# Mutating a minibinder against a Streptomyces DUF4232 domain-containing protein

Target, a DUF4232 domain-containing protein from Streptomyces: MGDILITFTNTGSSCRMEGFPGVDLKTNYGTQSVDRNKQEVGIPFTLKAGKRATANIAYPINNTGGSGVRGTALVVTPPNETHHVTVPVSVSLPVSNTDEGKLEVTPVFQEH

Starting binder: MRRRLRALGEATEGTVELSDGSTLTVTLYVMEATPEVLEAFDRAVRAEDLSDAEARVYRRFRREADR

Predicted starting complex, target first:
């Protein structure tokens, strides 16, 4: 099992955070959306300058020993925003998502 | 925590401007439940040097490793 930890660091004015980031995964076969784990509930908060907030993506590890789907970037939209950033990543995923694993993202949580 | 996360996986980052003109840095850390990563987390737990986010990752990885 793998995890991609998404950390949002506020380098400007305070901002409001509530809910899930939007996440798409770019792969060598195209771009796919990452589902939200709606079993988890985020609590709204204000992210002050210099503070961090985090979300997690659980992903299945490619244990097939060979080919796989190469994840090359995440397209990340902060909660309740429309602008995104594309951030490079390097992960190897199974060719099929039928092995009990799909990518799921949590809500954004405040770091202390 | 930043030093520990870098040692466990490659960190990458970008920036995004919000609708109110403020800026967030978005940083990604990739972790997989290998023995080396679990040992690094175990050391961090003993040193009481684990962030909330790391604790969530550690719990998931330990549950999977103990199955």
């Amino acid at each position: 099992m793998g995890d991609i930890l998404i950390t949002f660091t506020n380098t400007g004015s305070s901002c409001r955070m509530e809910g899930f980031p939007g996440v798409d995964l770019k792969t060598n076969y195209g771009t796919q959306s990452v589902d939200r784990n709606k079993q988890e509930v985020g609590i709204p908060f204000t992210l002050k300058a210099g503070k961090r907030a985090t979300a997690n993506i659980a992903y299945p590890i490619n244990n097939t020993g060979g080919s796989g789907v190469r994840g090359t970037a995440l397209v990340v939209t902060p909660p309740n925003e429309t602008h995104h950033v594309t951030v490079p990543v390097s992960v190897s995923l199974p060719v099929s998502n039928t092995d009990e694993g799909k990518l799921e993202v949590t809500p954004v949580f405040q770091e202390h | 925590m930043r030093r520990r996360l870098r040692a466990l996986g490659e960190a990458t980052e970008g920036t995004v401007e919000l609708s109110d003109g403020s800026t967030l840095t978005v940083t990604l850390y990739v972790m997989e439940a290998t023995p080396e990563v679990l040992e690094a987390f175990d050391r961090a737990v003993r040193a009481e040097d684990l962030s909330d986010a790391e604790a969530r990752v550690y719990r998931r990885f330990r549950r999977e490793a103990d199955r």

None of these binders was made or assayed, so every structure and outcome is a prediction.

## Step 1: Leu28 to Asn, Ser51 to Asp

Mutating the binder's Leu28 to Asn and Ser51 to Asp was predicted to be tolerated. Leu28, in the second strand, had rested against target Ile4, Ile6, Leu74 and Val87, of which the polar Asn kept Ile4 and Leu74. Asp51 put a negatively charged loop residue near target Glu111, which lost its salt bridge to binder Arg56. These losses cost surprisingly little, but the starting design remained the incumbent.

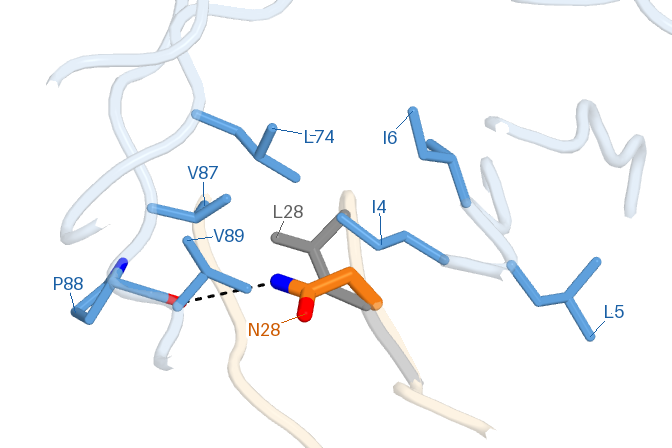
Binder Leu28 (old side chain, gray) to Asn (new, orange), with target Ile4, Leu74 and Val87 in blue. Dashes in these pictures mark polar contacts in a single prediction; the discussion ignores those that don't recur across predictions.

## Step 2: Thr23 to Asn, Leu28 to Asn, Glu32 to Asp, Ala53 to Leu

Computed binding went down with these four mutations. In the binder's second strand, Asn23 kept the backbone hydrogen bonds to target Thr11, Asn28 only grazed its hydrophobic neighbours, and the shorter Asp32 hydrogen-bonded to target Tyr59 without packing against it. Leu53, in the third helix, lost a backbone hydrogen bond to target Glu111. Asn28 had been tolerated earlier, which suggested that the other mutations, or the combination, were responsible.

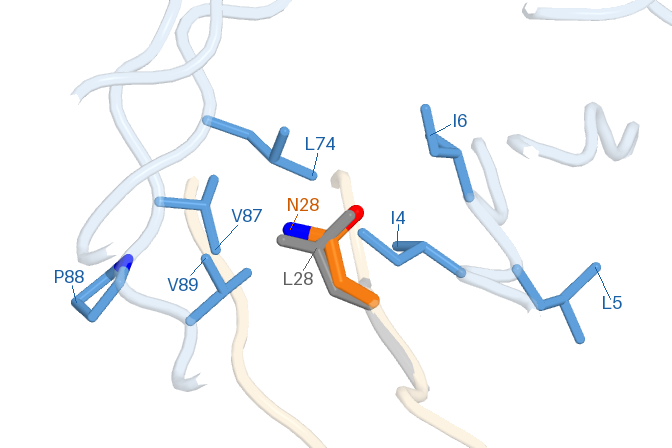
Binder Leu28 to Asn, shown with target Ile4, Ile6, Leu74 and Val87.

## Step 3: Ser22 to Thr, Thr25 to Ile, Ala33 to Leu, Glu54 to Leu

This set was predicted to be advantageous and produced a new incumbent. In the binder's second strand, Thr22 settled against target Gly12, while Ile25 added contact with target Thr11 and stayed backbone-paired with target Thr9. Loop residue Leu33 kept its backbone bond to target Met1, and Leu54, in the third helix, brushed target Leu5. Extra nonpolar surface may have helped, though no single mutation could be credited.

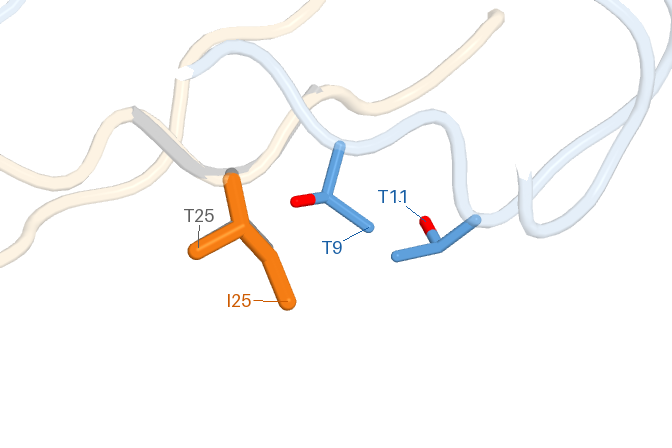
Binder Thr25 to Ile beside target Thr9 and Thr11.

## Step 4: Thr23 to Met

Changing binder Thr23 to Met left computed binding about level, so Thr stayed. Both residues held target Thr11 through their backbone, which probably explained why the side chain mattered little.

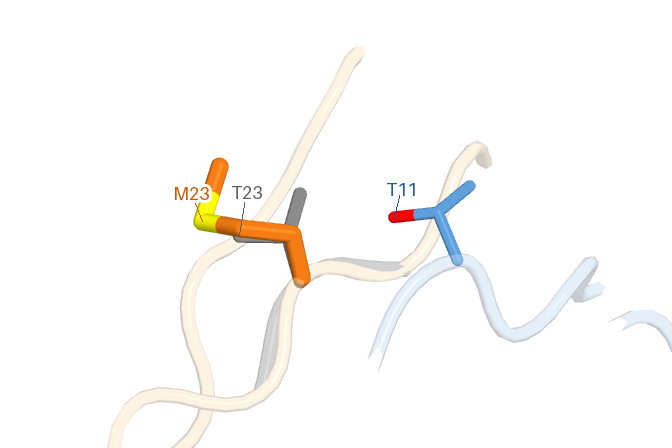
Binder Thr23 to Met next to target Thr11.

## Step 5: Tyr29 to Leu, Ser51 to Thr

With binder Tyr29 changed to Leu and Ser51 to Thr, computed binding went up, and both were carried forward. Leu29 preserved the strand's backbone bond to target Leu5 but gave up the ring's packing there, while binder Leu54 now packed against that residue. Removing the bulky ring may have let the helix settle closer. Thr51, like Ser, only skimmed target Glu111.

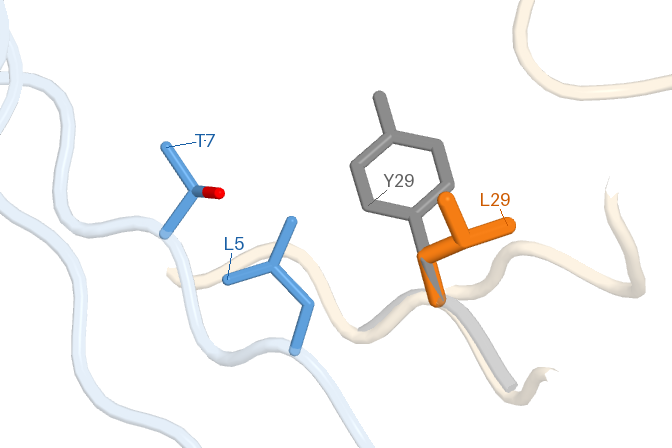
Binder Tyr29 to Leu with target Leu5 and Thr7.

## Step 6: Ile25 to His, Val30 to Trp, Asp52 to Tyr, Glu64 to Tyr

Together, these mutations were predicted to be damaging. In the binder's second strand, His25 lost the packing against target Thr11, and Trp30 left target Tyr59 while reaching target Val89 and Ser90. In the third helix, Tyr52 met target Phe109 but dropped a hydrogen bond to target His112, and Tyr64 stayed on target Met1. Binder Val26 and Leu54 also lost their hold on target Val76 and Leu5, respectively, so the rings may have gained contacts at the expense of the surrounding fit.

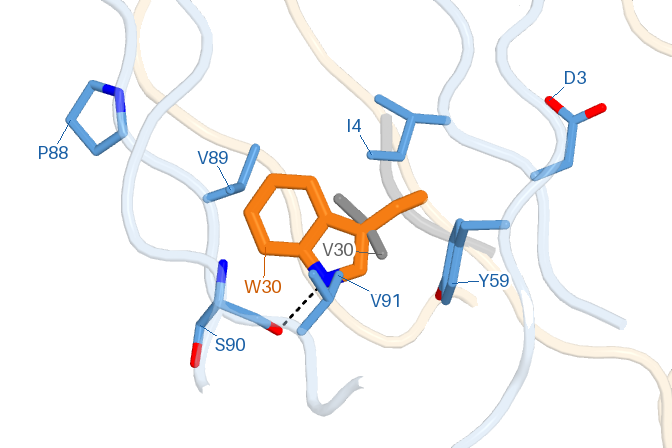
Binder Val30 to Trp among target Ile4, Tyr59, Val89, Ser90 and Val91.

## Step 7: Thr27 to Asn, Leu28 to Phe, Glu32 to Tyr, Ala53 to His

Computed binding went down sharply for this combination. Binder Asn27 kept the strand pairing with target Thr7, and Phe28 additionally reached target Val76, but binder Val26 lost that same partner, hinting at crowding. Tyr32 gave up both the hydrogen bond and the packing with target Tyr59, and His53 lost contact with target Leu5. Any of these changes could have contributed.

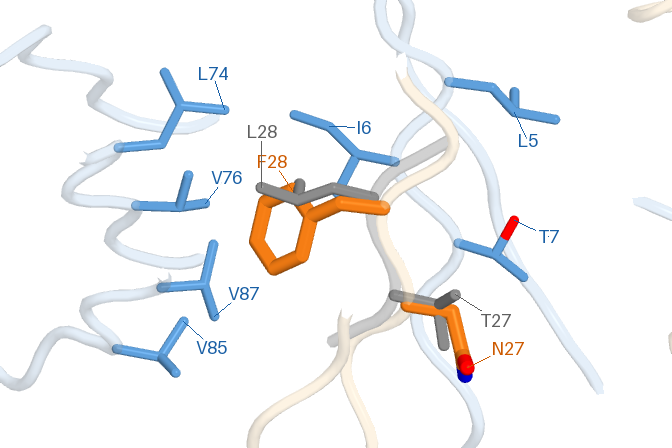
Binder Leu28 to Phe and Thr27 to Asn, with target Ile6, Thr7, Leu74, Val76 and Val87.

## Step 8: Glu17 to Asn, Glu64 to Asp

The binder mutations Glu17 to Asn and Glu64 to Asp were predicted to be damaging. Asn17, in the first strand, retained the backbone hydrogen bond to target His83, and Asp64 still lay against target Met1. Both side chains became shorter and a charge disappeared, but the contacts did not explain the decline.

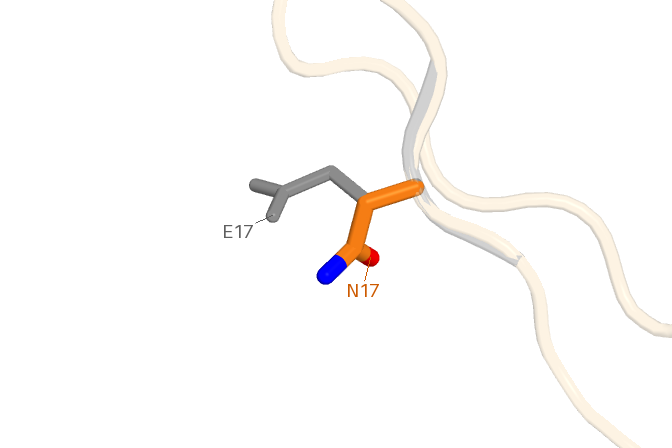
Binder Glu17 to Asn, with no target residue near enough to draw.

## Step 9: Leu24 to Arg, Phe61 to Glu

Changing binder Leu24 to Arg and Phe61 to Glu sent computed binding far down. Leu24, in the second strand, had nestled among target Phe8, Asn10 and Pro78, whereas Arg kept only Phe8. Phe61, in the third helix, had covered target Met1, Gly2 and Asp3, whereas Glu scarcely reached Met1. Binder Leu18 also came away from target Cys15 and Pro78. Charged groups are costly to remove from water, which probably made them poor substitutes at one or both sites.

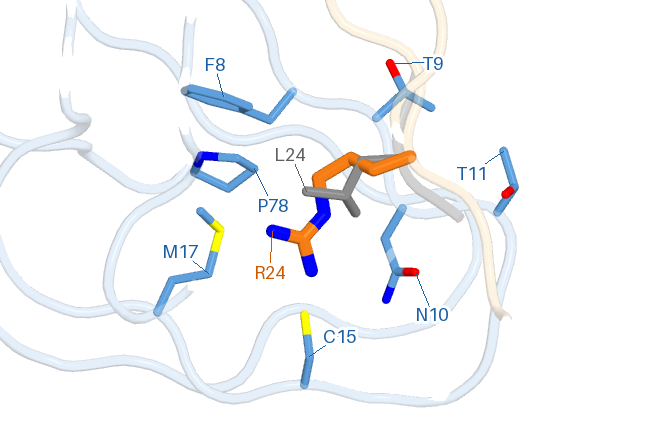
Binder Leu24 to Arg near target Phe8, Asn10 and Pro78.

## Step 10: Leu18 to Ile, Leu28 to Val

Binder Leu18 to Ile with Leu28 to Val was predicted to be tolerated, and the incumbent stood. Ile18, in the first strand, preserved the contacts with target Cys15, Pro78 and Glu81. The smaller Val28 held target Leu74 and Val87 but released Ile4 and Ile6. Position 28 again seemed to accept reduced packing, although new hydrogen bonds from binder Thr22 to target Asn10 and Gly12 may have compensated.

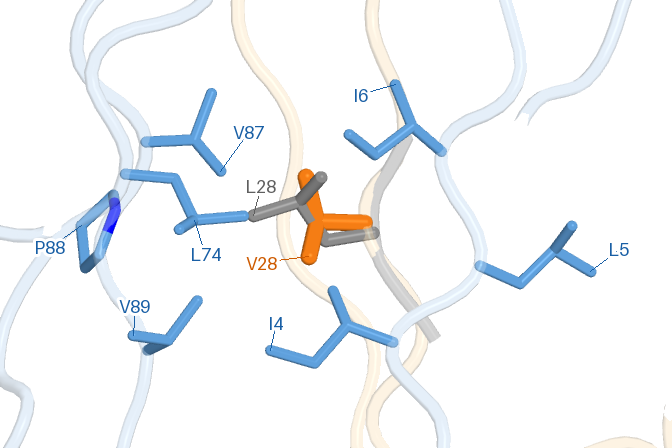
Binder Leu28 to Val among target Ile4, Ile6, Leu74 and Val87.

## Step 11: Arg2 to Pro

Binder Arg2 to Pro was predicted to be advantageous and joined the incumbent. Neither residue at this loop position touched the target consistently, so its contacts offered no explanation. Proline restricts the backbone and here removed a positive charge, either of which might have acted indirectly.

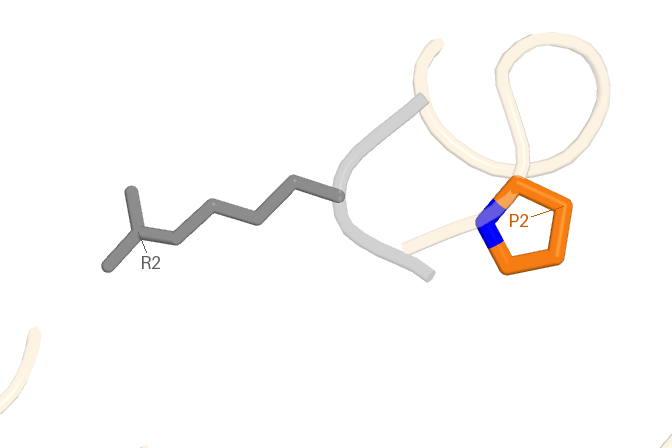
Binder Arg2 to Pro, with the old binder overlaid on the new pose and no target residue near enough to draw.

## Step 12: Thr22 to Tyr, Phe61 to Gln

Mutating binder Thr22 to Tyr and Phe61 to Gln was predicted to be severely damaging. Tyr22 traded target Gly12 for Cys15. Gln61 lost the ring's coverage of target Met1, Gly2 and Asp3, and binder Glu32 parted from target Tyr59. Neutral Gln echoed charged Glu in step 9, pointing to loss of the ring as a shared cause, though neither step isolated it.

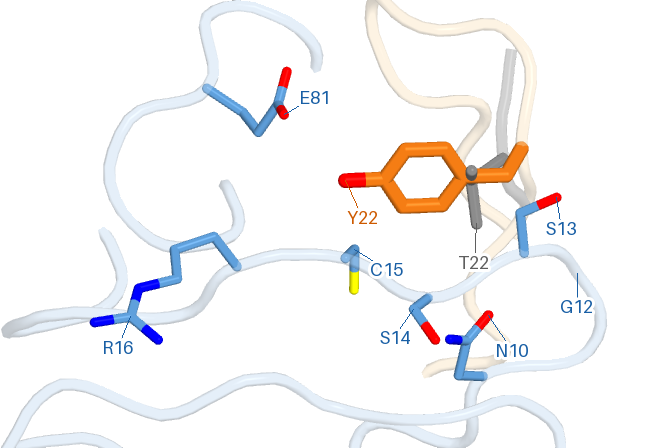
Binder Thr22 to Tyr near target Gly12 and Cys15.

## Step 13: Thr12 to Ser

Computed binding hardly moved when binder Thr12 became Ser, and the incumbent was kept. This first-strand residue still hydrogen-bonded to the backbone of target Pro88 but no longer packed against that proline. The methyl group that distinguishes Thr from Ser therefore appeared dispensable.

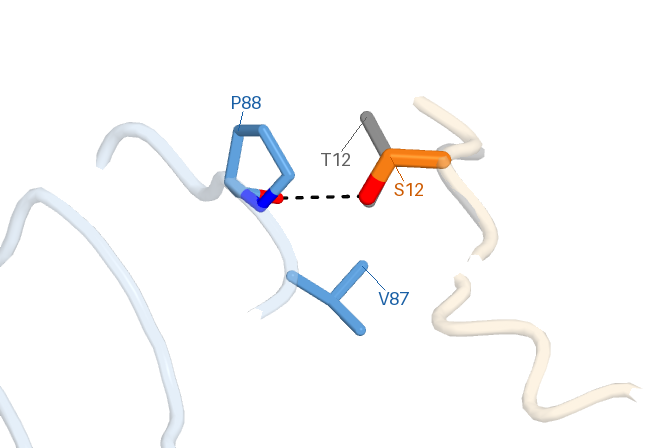
Binder Thr12 to Ser beside target Val87 and Pro88.

## Step 14: Leu33 to Glu

On its own, binder Leu33 to Glu drove computed binding steeply down. The backbone bond to target Met1 survived, but the packing against Met1 that Leu showed in the incumbent did not. A hydrogen bond that binder Thr51 had by now formed with target Glu111 also vanished. A carboxylate probably could not replace leucine's nonpolar surface beside the methionine.

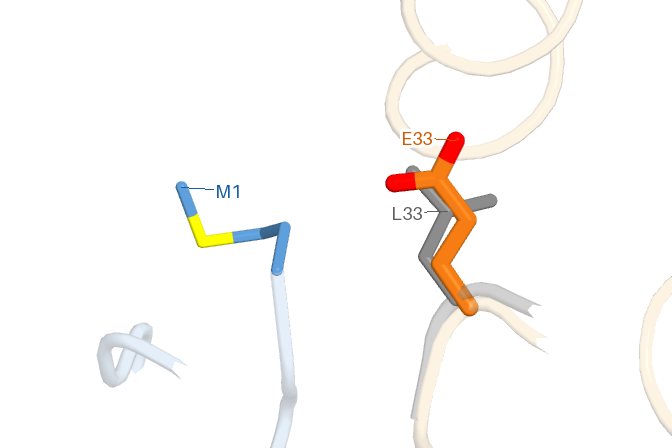
Binder Leu33 to Glu next to target Met1.

## Step 15: Glu13 to Asn, Glu17 to Lys, Ala53 to Gln, Leu54 to Asp

These four mutations were predicted to be strongly damaging. In the binder's first strand, Asn13 remained peripheral and Lys17 lost the backbone bond to target His83. In the third helix, neither Gln53 nor Asp54 packed against target Leu5 as their predecessors had. Uncovering that hydrophobic side chain was a plausible, though unisolated, cause.

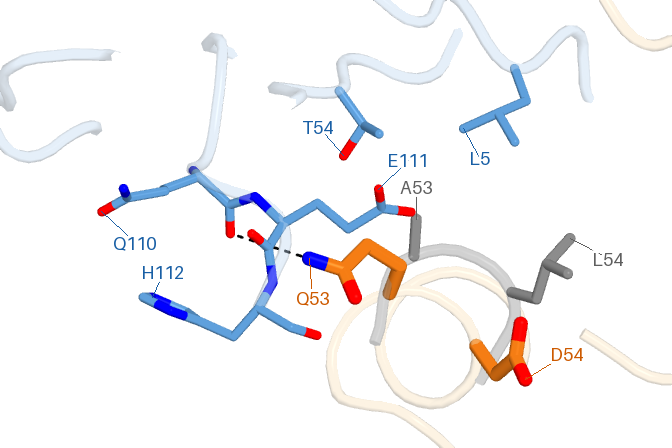
Binder Ala53 to Gln and Leu54 to Asp, with target Leu5, Thr54 and Glu111.

## Step 16: Gly14 to Val, Asp52 to Gln

Computed binding went down a long way with binder Gly14 to Val and Asp52 to Gln. Locally both looked helpful: Val14 packed against target Val85 and Val87, and Gln52 removed a negative charge beside target Glu111. However, binder Thr12 lost its hydrogen bond to target Pro88, and binder Val16 lost target His83 and His84. A branched side chain in place of glycine may have wedged the first strand away.

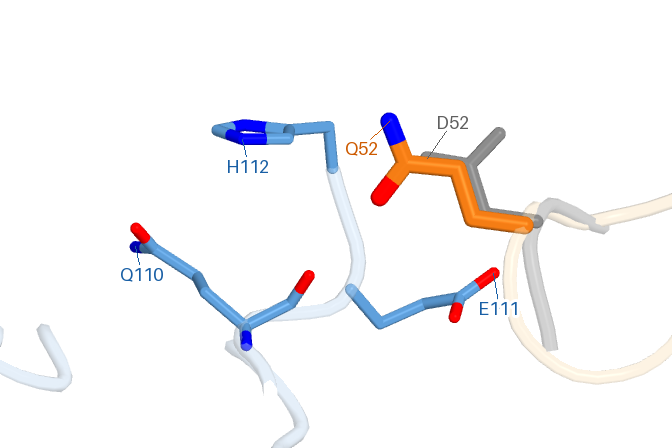
Binder Asp52 to Gln near target Gln110, Glu111 and His112.

## Step 17: Ile25 to Thr, Leu29 to Tyr, Leu33 to Ala, Glu64 to Ala

This set, which included three reversions, was predicted to be highly damaging. Binder Tyr29 regained packing with target Leu5, but Thr25 lost it with target Thr11, and neither Ala33 nor Ala64 packed against target Met1. The backbone pairing at the reverted positions persisted, suggesting that side chains mattered on top of it.

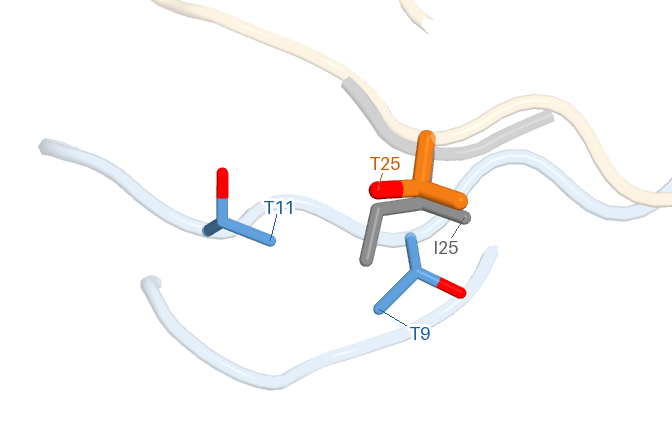
Binder Ile25 to Thr beside target Thr9 and Thr11.

## The final incumbent

The best design came from step 11, and its computed binding was far above that of the start, with a confidently predicted interface. It carried Arg2 to Pro, Ser22 to Thr, Thr25 to Ile, Tyr29 to Leu, Ala33 to Leu, Ser51 to Thr and Glu54 to Leu.

Final binder: MPRRLRALGEATEGTVELSDGTTLIVTLLVMELTPEVLEAFDRAVRAEDLTDALARVYRRFRREADR

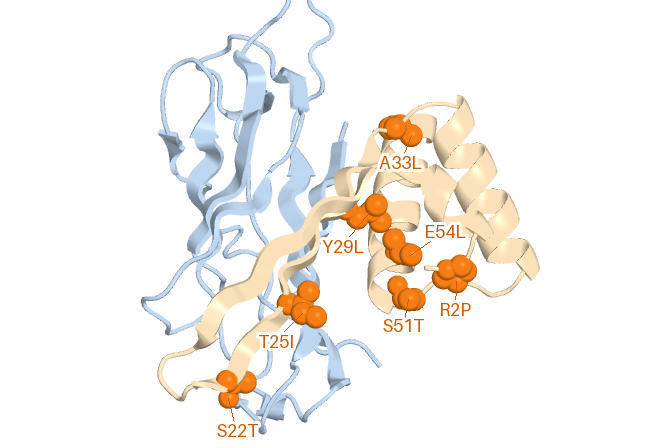
The final complex, with the target pale blue, the binder pale orange and side chains differing from the start as orange spheres.

## What the target wanted from a binder

The predictions favored a binder whose alternating residues from 23 to 33 paired backbone to backbone with the target's Thr11 back to Met1. Between them, binder Leu24, Val26, Leu28 and Val30 supplied nonpolar packing, and Glu32 held target Tyr59. Alongside, the first strand contributed aliphatic side chains at 16 and 18, a hydroxyl at 12 and a compact glycine at 14.

They also favored hydrophobic cover for the start of the target chain: binder Leu33 and Phe61 over target Met1, and binder Ala53 and Leu54 over target Leu5. Of these, only Leu33 was supported by a single mutation. Binder Pro2 also raised computed binding by itself, without steady target contact.

There was predicted latitude for Ser at binder position 12, Met at 23 and, in paired mutations, Ile at 18 and Val or Asn at 28. The predictions argued most directly against Glu at 33. Less certainly, because the mutations came in groups, they disfavored polar or charged replacements at 24, 54 and 61, and extra bulk at 14, 28, 30 and 53.